# A minibinder for the C2 domain of human cytosolic phospholipase A2 zeta

Target sequence: EKRGPLWRHWRRETYPYYDLQVKVLRATNIRGTDLLSKADCYVQLWLPTASPSPAQTRIVANCSDPEWNETFHYQIHGAVKNVLELTLYDKDILGSDQLSLLLFDLRSLKCGQPHKHTF

Starting binder sequence: GLYVAFWPEPFGALPRFLAASPEEKAKKKKIFRKDIPHHKRMVRIYQRMIPKGADDAKLRDELIEALKFLIEEKKEAIA

Here is the predicted structure of the unmutated complex.
Amino acid sequence: EKRGPLWRHWRRETYPYYDLQVKVLRATNIRGTDLLSKADCYVQLWLPTASPSPAQTRIVANCSDPEWNETFHYQIHGAVKNVLELTLYDKDILGSDQLSLLLFDLRSLKCGQPHKHTF
Amino acid sequence: GLYVAFWPEPFGALPRFLAASPEEKAKKKKIFRKDIPHHKRMVRIYQRMIPKGADDAKLRDELIEALKFLIEEKKEAIA
């Protein structure tokens, strides 16, 4: 039983998208923008090649070592450069102050292999 | 430091031509039609960005190329 031409058509029509789960675990040694109090931290995730808008974790109030353990889902196109932007914010009454902007190139991930990263 | 975990998995894994019904093709075209304006908007935003240095400029240019590729591929898919 031959699988030649039909198999090649099958592989050519394989959808080039991958499911990515991003779990924002925790941070350590976070200093707020106010010297008299600890930060009220959250993390914003922005992946413009996969999503029309950013997402964010909940806020962990008054803590230099916040834990979120929140999971975000994306469908990424495997043939383009995908760079995840993670921004650490300190929430204040009138807005948020950016503490860090972190970038992660998703091409370093291999499908089927969990990867833990520390920035 | 900030600790993050990633789990990349194949999406759906079934061959597109074997699993593609008229309804599935229509859903994909509808999604792509919505995506294209967003990609175009992001291209304009990055084109107007003033980079802080050479590394930022390179990253900006790479993201613009990625978005342009997605626009053209999705236009072809809905044509």

All structures and binding effects described here are computed predictions, not experimental measurements.

## Helix 2 and the loop after the strand

The first candidate, H38Q, replaces a helix 2 histidine that rests against target Pro52. Predicted binding stays about level, and the starting design is kept. Gln38 cannot be placed reliably, so its contacts offer no explanation.

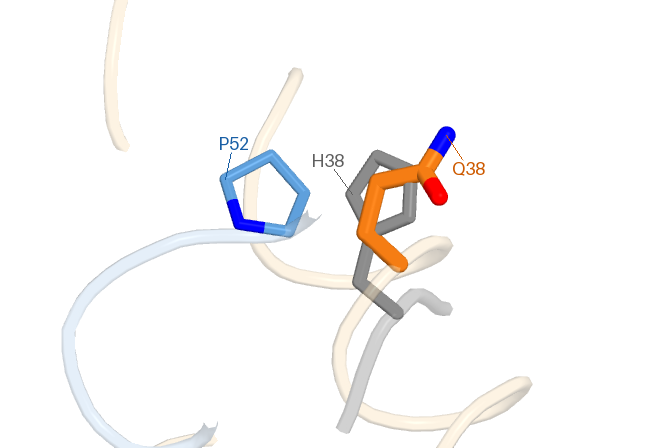
H38Q beside target Pro52, with the old side chain gray, the new one orange and target residues blue. Dashes in these pictures mark polar contacts in a single prediction; the description keeps to bonds found in a majority of the models.

F11I changes a loop residue that touches target Tyr15, Tyr17, Tyr18, Asp19 and Gln75. The predicted effect is neutral, and the change is set aside. Isoleucine loses Tyr15 but keeps the rest, including a backbone hydrogen bond to Tyr17, so the ring appears dispensable.

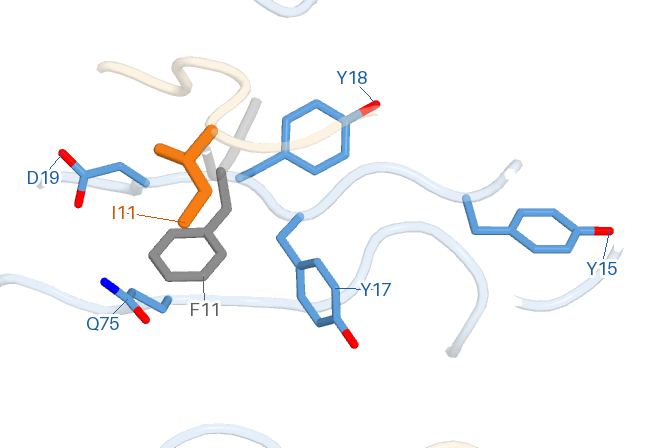
F11I with target Tyr15, Tyr17, Tyr18, Asp19 and Gln75.

F11S + D35F alters the same phenylalanine and a helix 2 aspartate with no stable target contact. Modelling suggests far better binding, making this the best design so far. Ser11 keeps the backbone bond and hydrogen-bonds to target Gln75, while Phe35 covers target Ala50, Ser51 and Pro52. Burying that small patch plausibly helps, although neither change is tested alone.

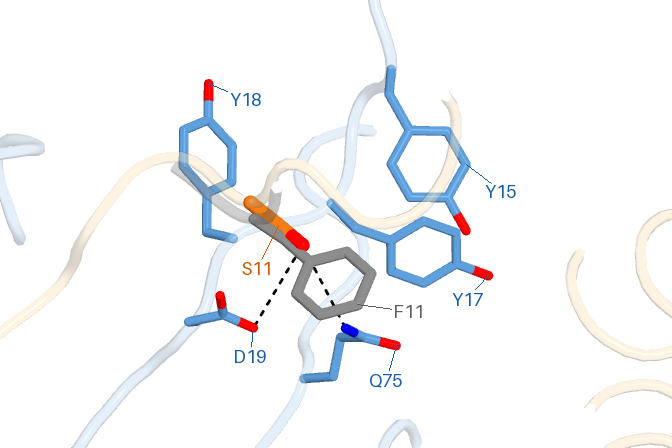
F11S with target Tyr15, Tyr17, Tyr18, Asp19 and Gln75.

## The ends of the strand

P8L replaces a proline lying against target Leu20, Leu109 and Cys111. Computed binding moves in neither direction, so proline stays. Leucine additionally reaches target Tyr18 and Ile76, but binder Glu9 now sits near target Asp19, and repulsion may offset the extra packing.

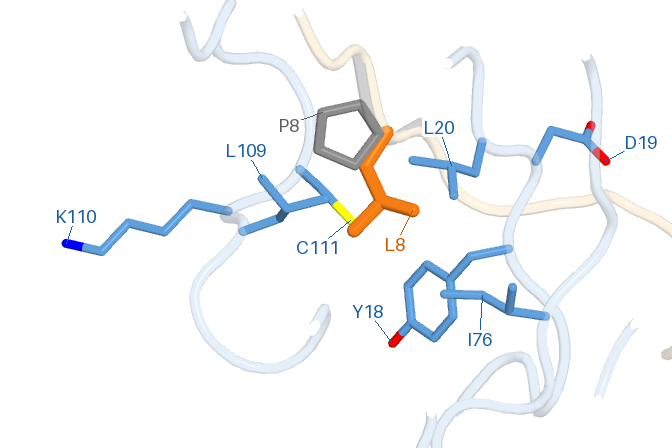
P8L among target Tyr18, Leu20, Ile76, Leu109 and Cys111.

G1Q + F35E changes the glycine that hydrogen-bonds to target Thr28 and the ring covering target Ala50 to Pro52. The predicted result is a large loss against the best design so far. Gln1 keeps a backbone bond to Thr28 and touches target Thr118, whereas Glu35 finds no lasting partner and helix 3 sheds contacts. A carboxylate probably suits the Pro52 patch poorly, though G1Q may share the blame.

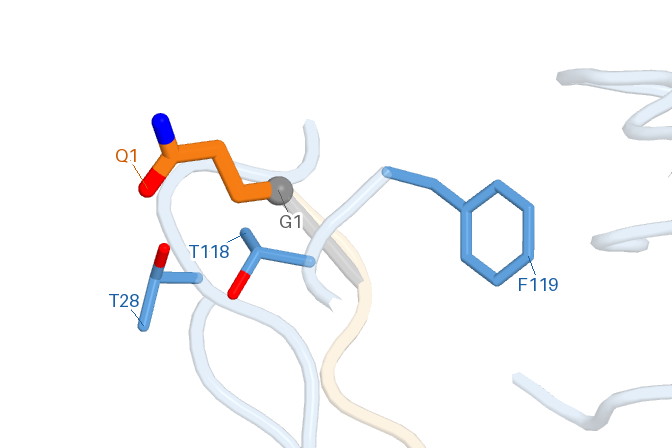
G1Q near target Thr28, Thr118 and Phe119.

## Helices 1 and 3

P15V + E62D alters a proline that grazes target Tyr15 and a glutamate salt-bridged to target Lys81. Carrying both, the binder is expected to bind much as before, and neither is kept. Val15 makes no persistent contact, and the shorter Asp62 touches Lys81 without the salt bridge, which therefore seems to contribute little.

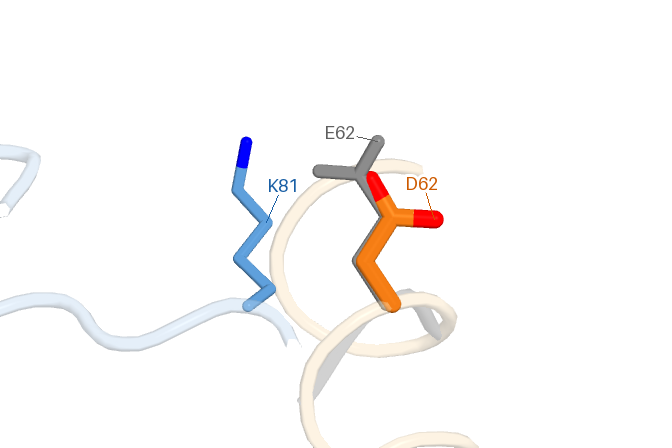
E62D beside target Lys81.

L67H replaces a helix 3 leucine that touches target Thr49. Predicted binding goes up, and the change is carried forward. His67 meets both Pro48 and Thr49 of the target, and binder His38 also gains contact with Pro48. The flat, polar ring may seat both helices better against this loop.

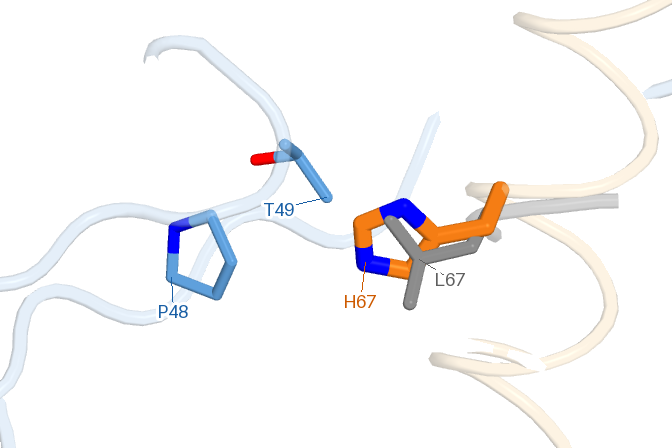
L67H with target Pro48 and Thr49.

## The strand and the target's Pro48 loop

Y3L changes a strand tyrosine lying over target Leu25, Arg26, Thr28 and Thr118. The modelled effect on binding is neutral, so tyrosine stays. Leucine retains the packing and backbone bonds with Leu25 and Arg26, suggesting that the ring's longer reach is unnecessary.

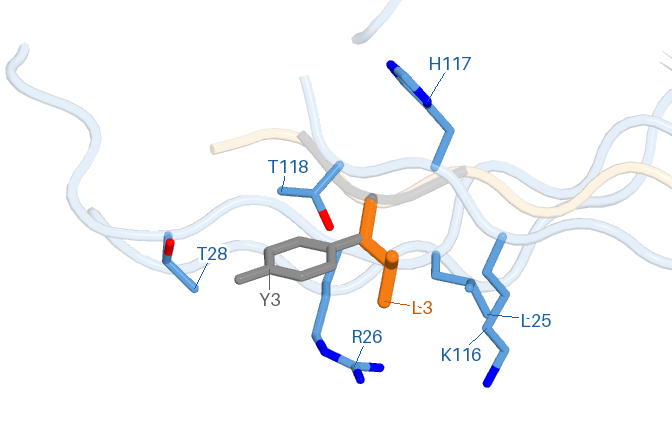
Y3L with target Leu25, Arg26, Thr28 and Thr118.

In L2E + H38R, the original leucine nestles among target Leu86, Leu102 and Phe119, while the histidine touches target Trp46 and Pro52 and hydrogen-bonds to the backbone of Pro48 and Ser51. Modelling suggests poorer binding, and the pair is dropped. Glu2 shifts toward target Ala27 and Leu88, and Arg38 keeps only Pro52. Either charge in a nonpolar site or the lost hydrogen bonds could be responsible.

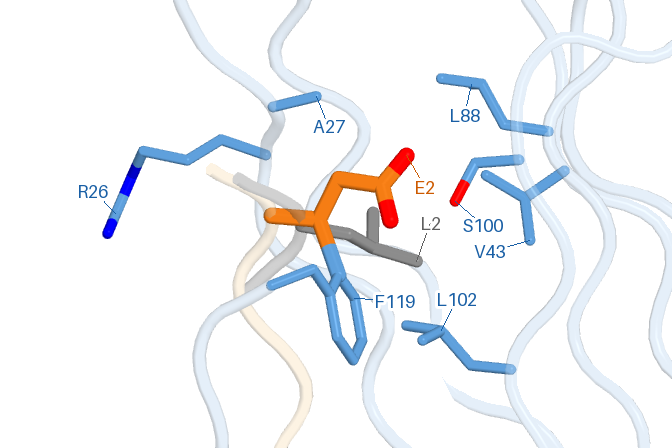
L2E among target Ala27, Leu88, Leu102 and Phe119.

H67V replaces the histidine against target Pro48 and Thr49. The predicted direction is steeply downward, so histidine stays. Val67 makes no sustained contact, and binder His38 loses target Trp46 and Ser51. Valine is probably too short to reach a loop that leucine touches and histidine engages more fully.

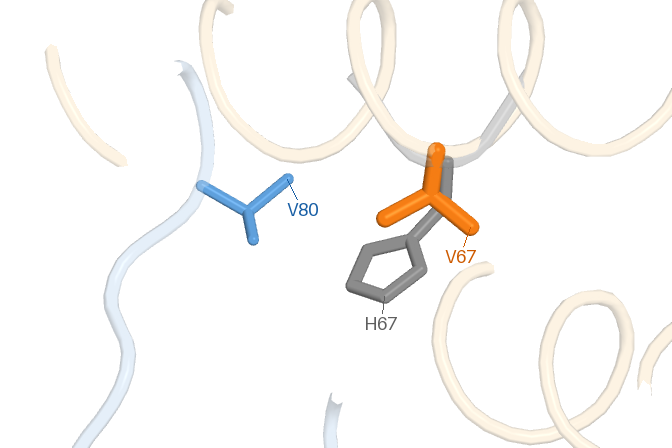
H67V near target Val80, with the old binder superimposed on the new pose.

## The middle of the strand and the helical face

A5E changes an alanine whose only contact is a backbone bond to target Lys23. The computed result is parity with the best design so far, which is retained. Glu5 adds contacts with target Leu25 and Lys116, perhaps offset by small losses at binder Trp7 and Ser11.

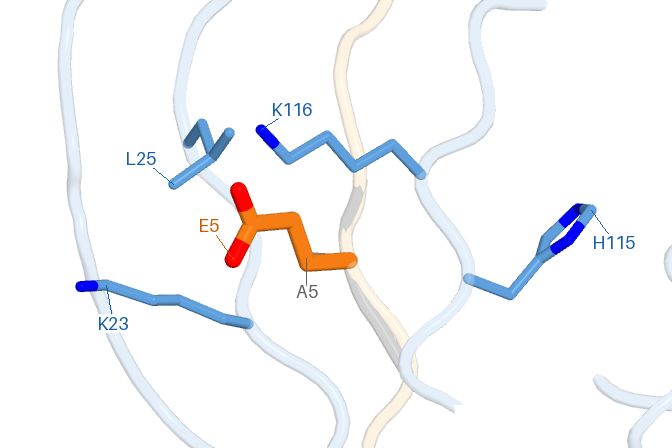
A5E with target Lys23, Leu25, His115 and Lys116.

W7R replaces a tryptophan spread across target Gln21, Lys23 and Pro114. With arginine, the binder is predicted to be about as strong, and the change is not adopted. Arg7 keeps its packing and backbone bond with Gln21, which may be enough here.

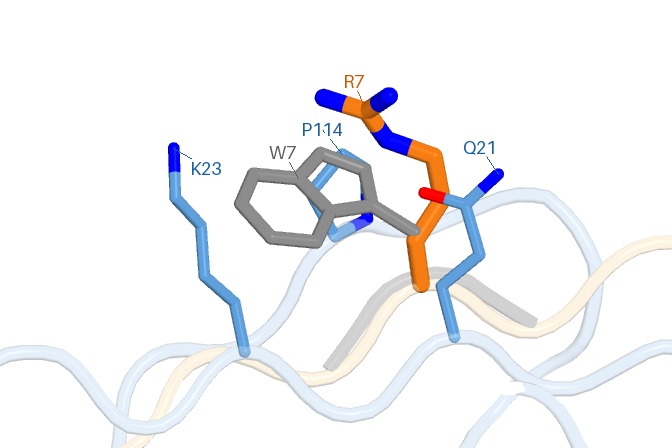
W7R with target Gln21, Lys23 and Pro114.

F35M + L59T changes the ring on target Ala50 to Pro52 and a helix 3 leucine touching target Lys81. Predicted binding holds steady, and neither change is kept. Met35 still covers Ser51 and Pro52, and Thr59 still meets Lys81. Position 35 seems to suit a sizeable nonpolar group, aromatic or not.

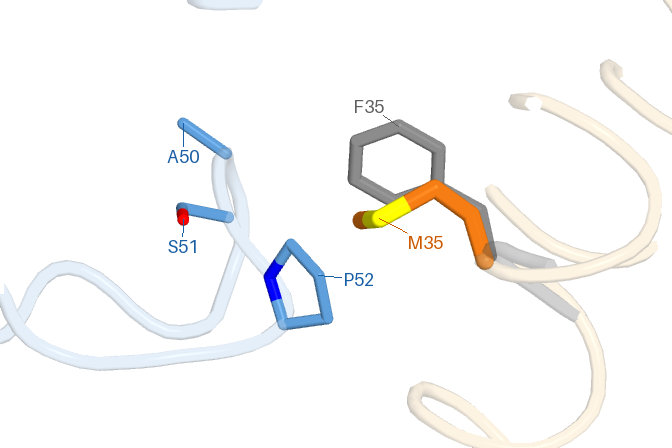
F35M against target Ala50, Ser51 and Pro52.

F6D replaces a phenylalanine surrounded by target Leu20, Val22, Leu84, Phe104, Leu106, Leu109 and His115. The predicted effect on binding is negative, so phenylalanine stays. Asp6 touches only target Cys111, and binder Trp7 and Pro8 also lose contacts. The cost of burying a charge probably drives this residue out of the hydrophobic pocket.

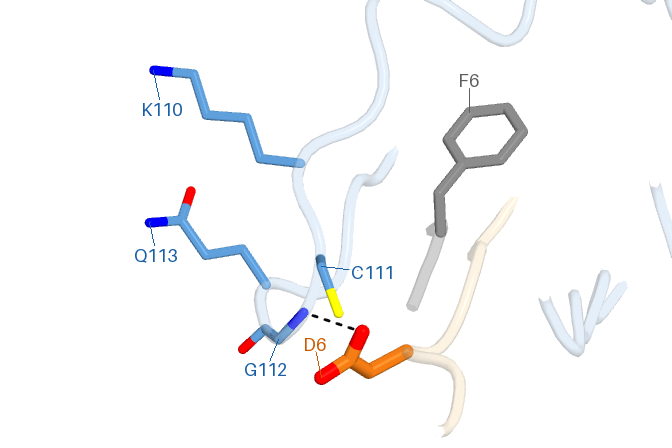
F6D near target Lys110, Cys111, Gly112 and Gln113, with the old binder superimposed on the new pose.

A77L changes a helix 3 alanine that has no regular contact with the target. Modelling suggests better binding, and this becomes the best design so far. Leu77 only brushes target Tyr17, which binder Leu14 now also touches, while binder Glu73 loses its hydrogen bond to target His77. Snugger packing around Tyr17 may help, but these contacts do not fully explain the gain.

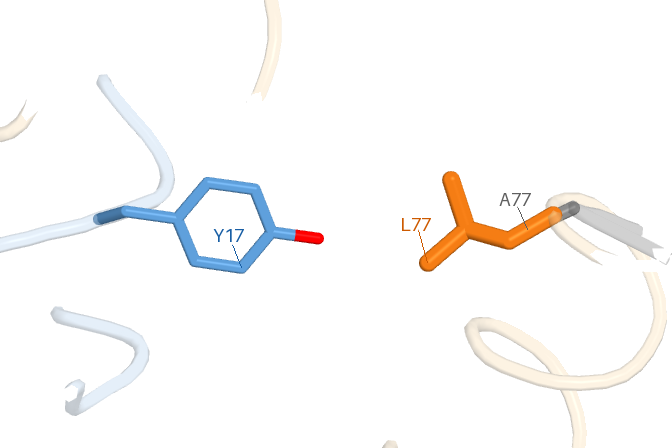
A77L beside target Tyr17.

## The two faces of the strand

V4D + F6K changes the valine against target Phe119 and the phenylalanine in the hydrophobic pocket. Computed binding moves downward, and the pair is discarded. The strand changes register: Asp4 and Lys6 pair with target Lys23 and Gln21 instead of His117 and His115, and binder Gly1 releases target Thr28. The shift likely keeps both charges from being buried.

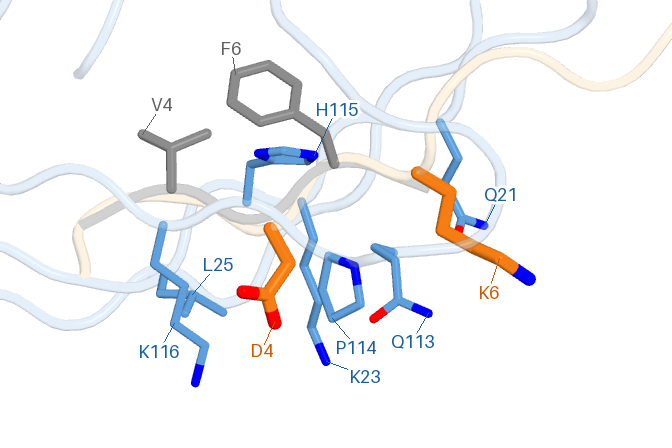
V4D + F6K with target Gln21, Lys23, Leu25 and His115.

Y3R + L70V alters the tyrosine over target Leu25 and Arg26 and a helix 3 leucine touching target Thr49 and His77. Predicted binding is on a par with the best design so far, which stands. Arg3 keeps its backbone bonds but lies near the like charges of target Arg26 and Lys116, and Val70 loses contact. Why these apparent drawbacks cost so little is unclear.

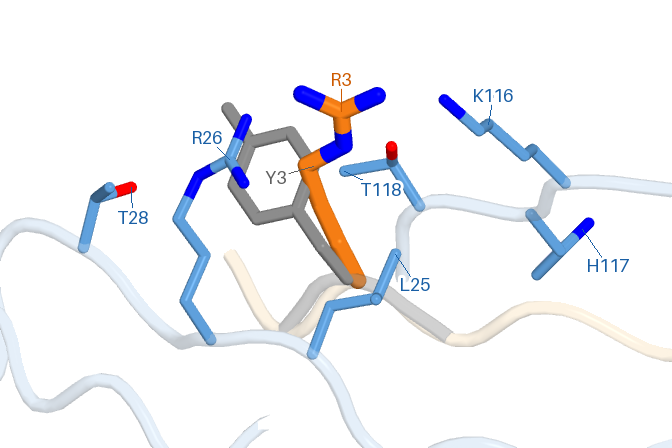
Y3R with target Leu25, Arg26 and Lys116.

W7R returns, now in the design carrying Leu77, where the tryptophan still touches target Gln21, Lys23 and Pro114. The binder is again expected to bind about equally well, and tryptophan stays. Arg7 holds only the backbone bond to Gln21, suggesting that the main chain matters most here.

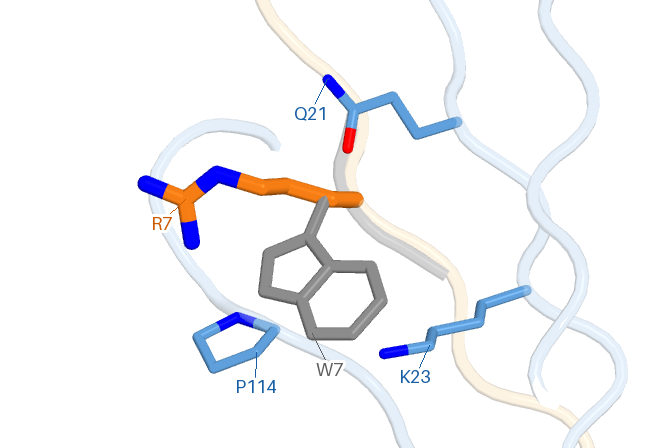
W7R near target Gln21, Lys23 and Pro114.

Y3D puts an acid in place of the tyrosine over target Leu25, Arg26, Thr28 and Thr118. Predicted binding stays put, and the change is left out. Asp3 keeps the backbone bonds, forms a salt bridge with Arg26 and hydrogen-bonds to Thr118. Since leucine, arginine and aspartate all fare like tyrosine, backbone pairing probably dominates at this position.

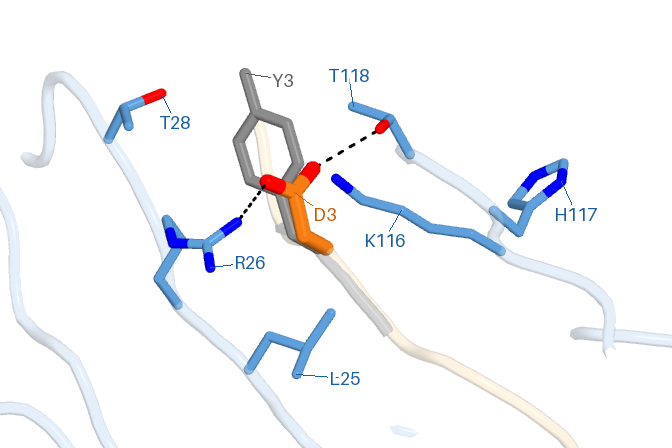
Y3D with target Leu25, Arg26, Lys116 and Thr118.

## The whole interface

The best design overall carries F11S + D35F + L67H + A77L and is predicted to bind far better than the start, with a confidently modelled interface.

Final binder sequence: GLYVAFWPEPSGALPRFLAASPEEKAKKKKIFRKFIPHHKRMVRIYQRMIPKGADDAKLRDELIEAHKFLIEEKKELIA

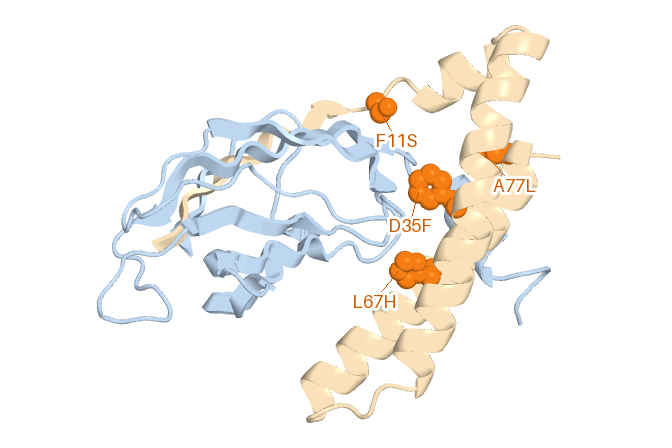
The final complex, with the target pale blue, the binder pale orange and the side chains that differ from the start as orange spheres.

The predictions favor a binder strand that pairs its backbone with the target on both sides and presents nonpolar side chains at positions 2, 4 and 6, with Phe6 in the hydrophobic pocket. Positions 3, 5 and 7, on the opposite face, tolerate charge. Position 8 accepts proline or leucine, and a small serine suffices at 11.

On the helices, the predictions favor covering the target loop from Pro48 to Pro52, with histidine at binder position 67 and probably a large nonpolar residue at 35. Binder His38 supplies hydrogen bonds there, although glutamine is tolerated in the starting design. Leucine is preferred to alanine at 77, near target Tyr17.

The predictions argue against aspartate at 6 and a short valine at 67. On the less direct evidence of paired changes, they also discourage acids at 2, 4 and 35, lysine at 6 and arginine at 38.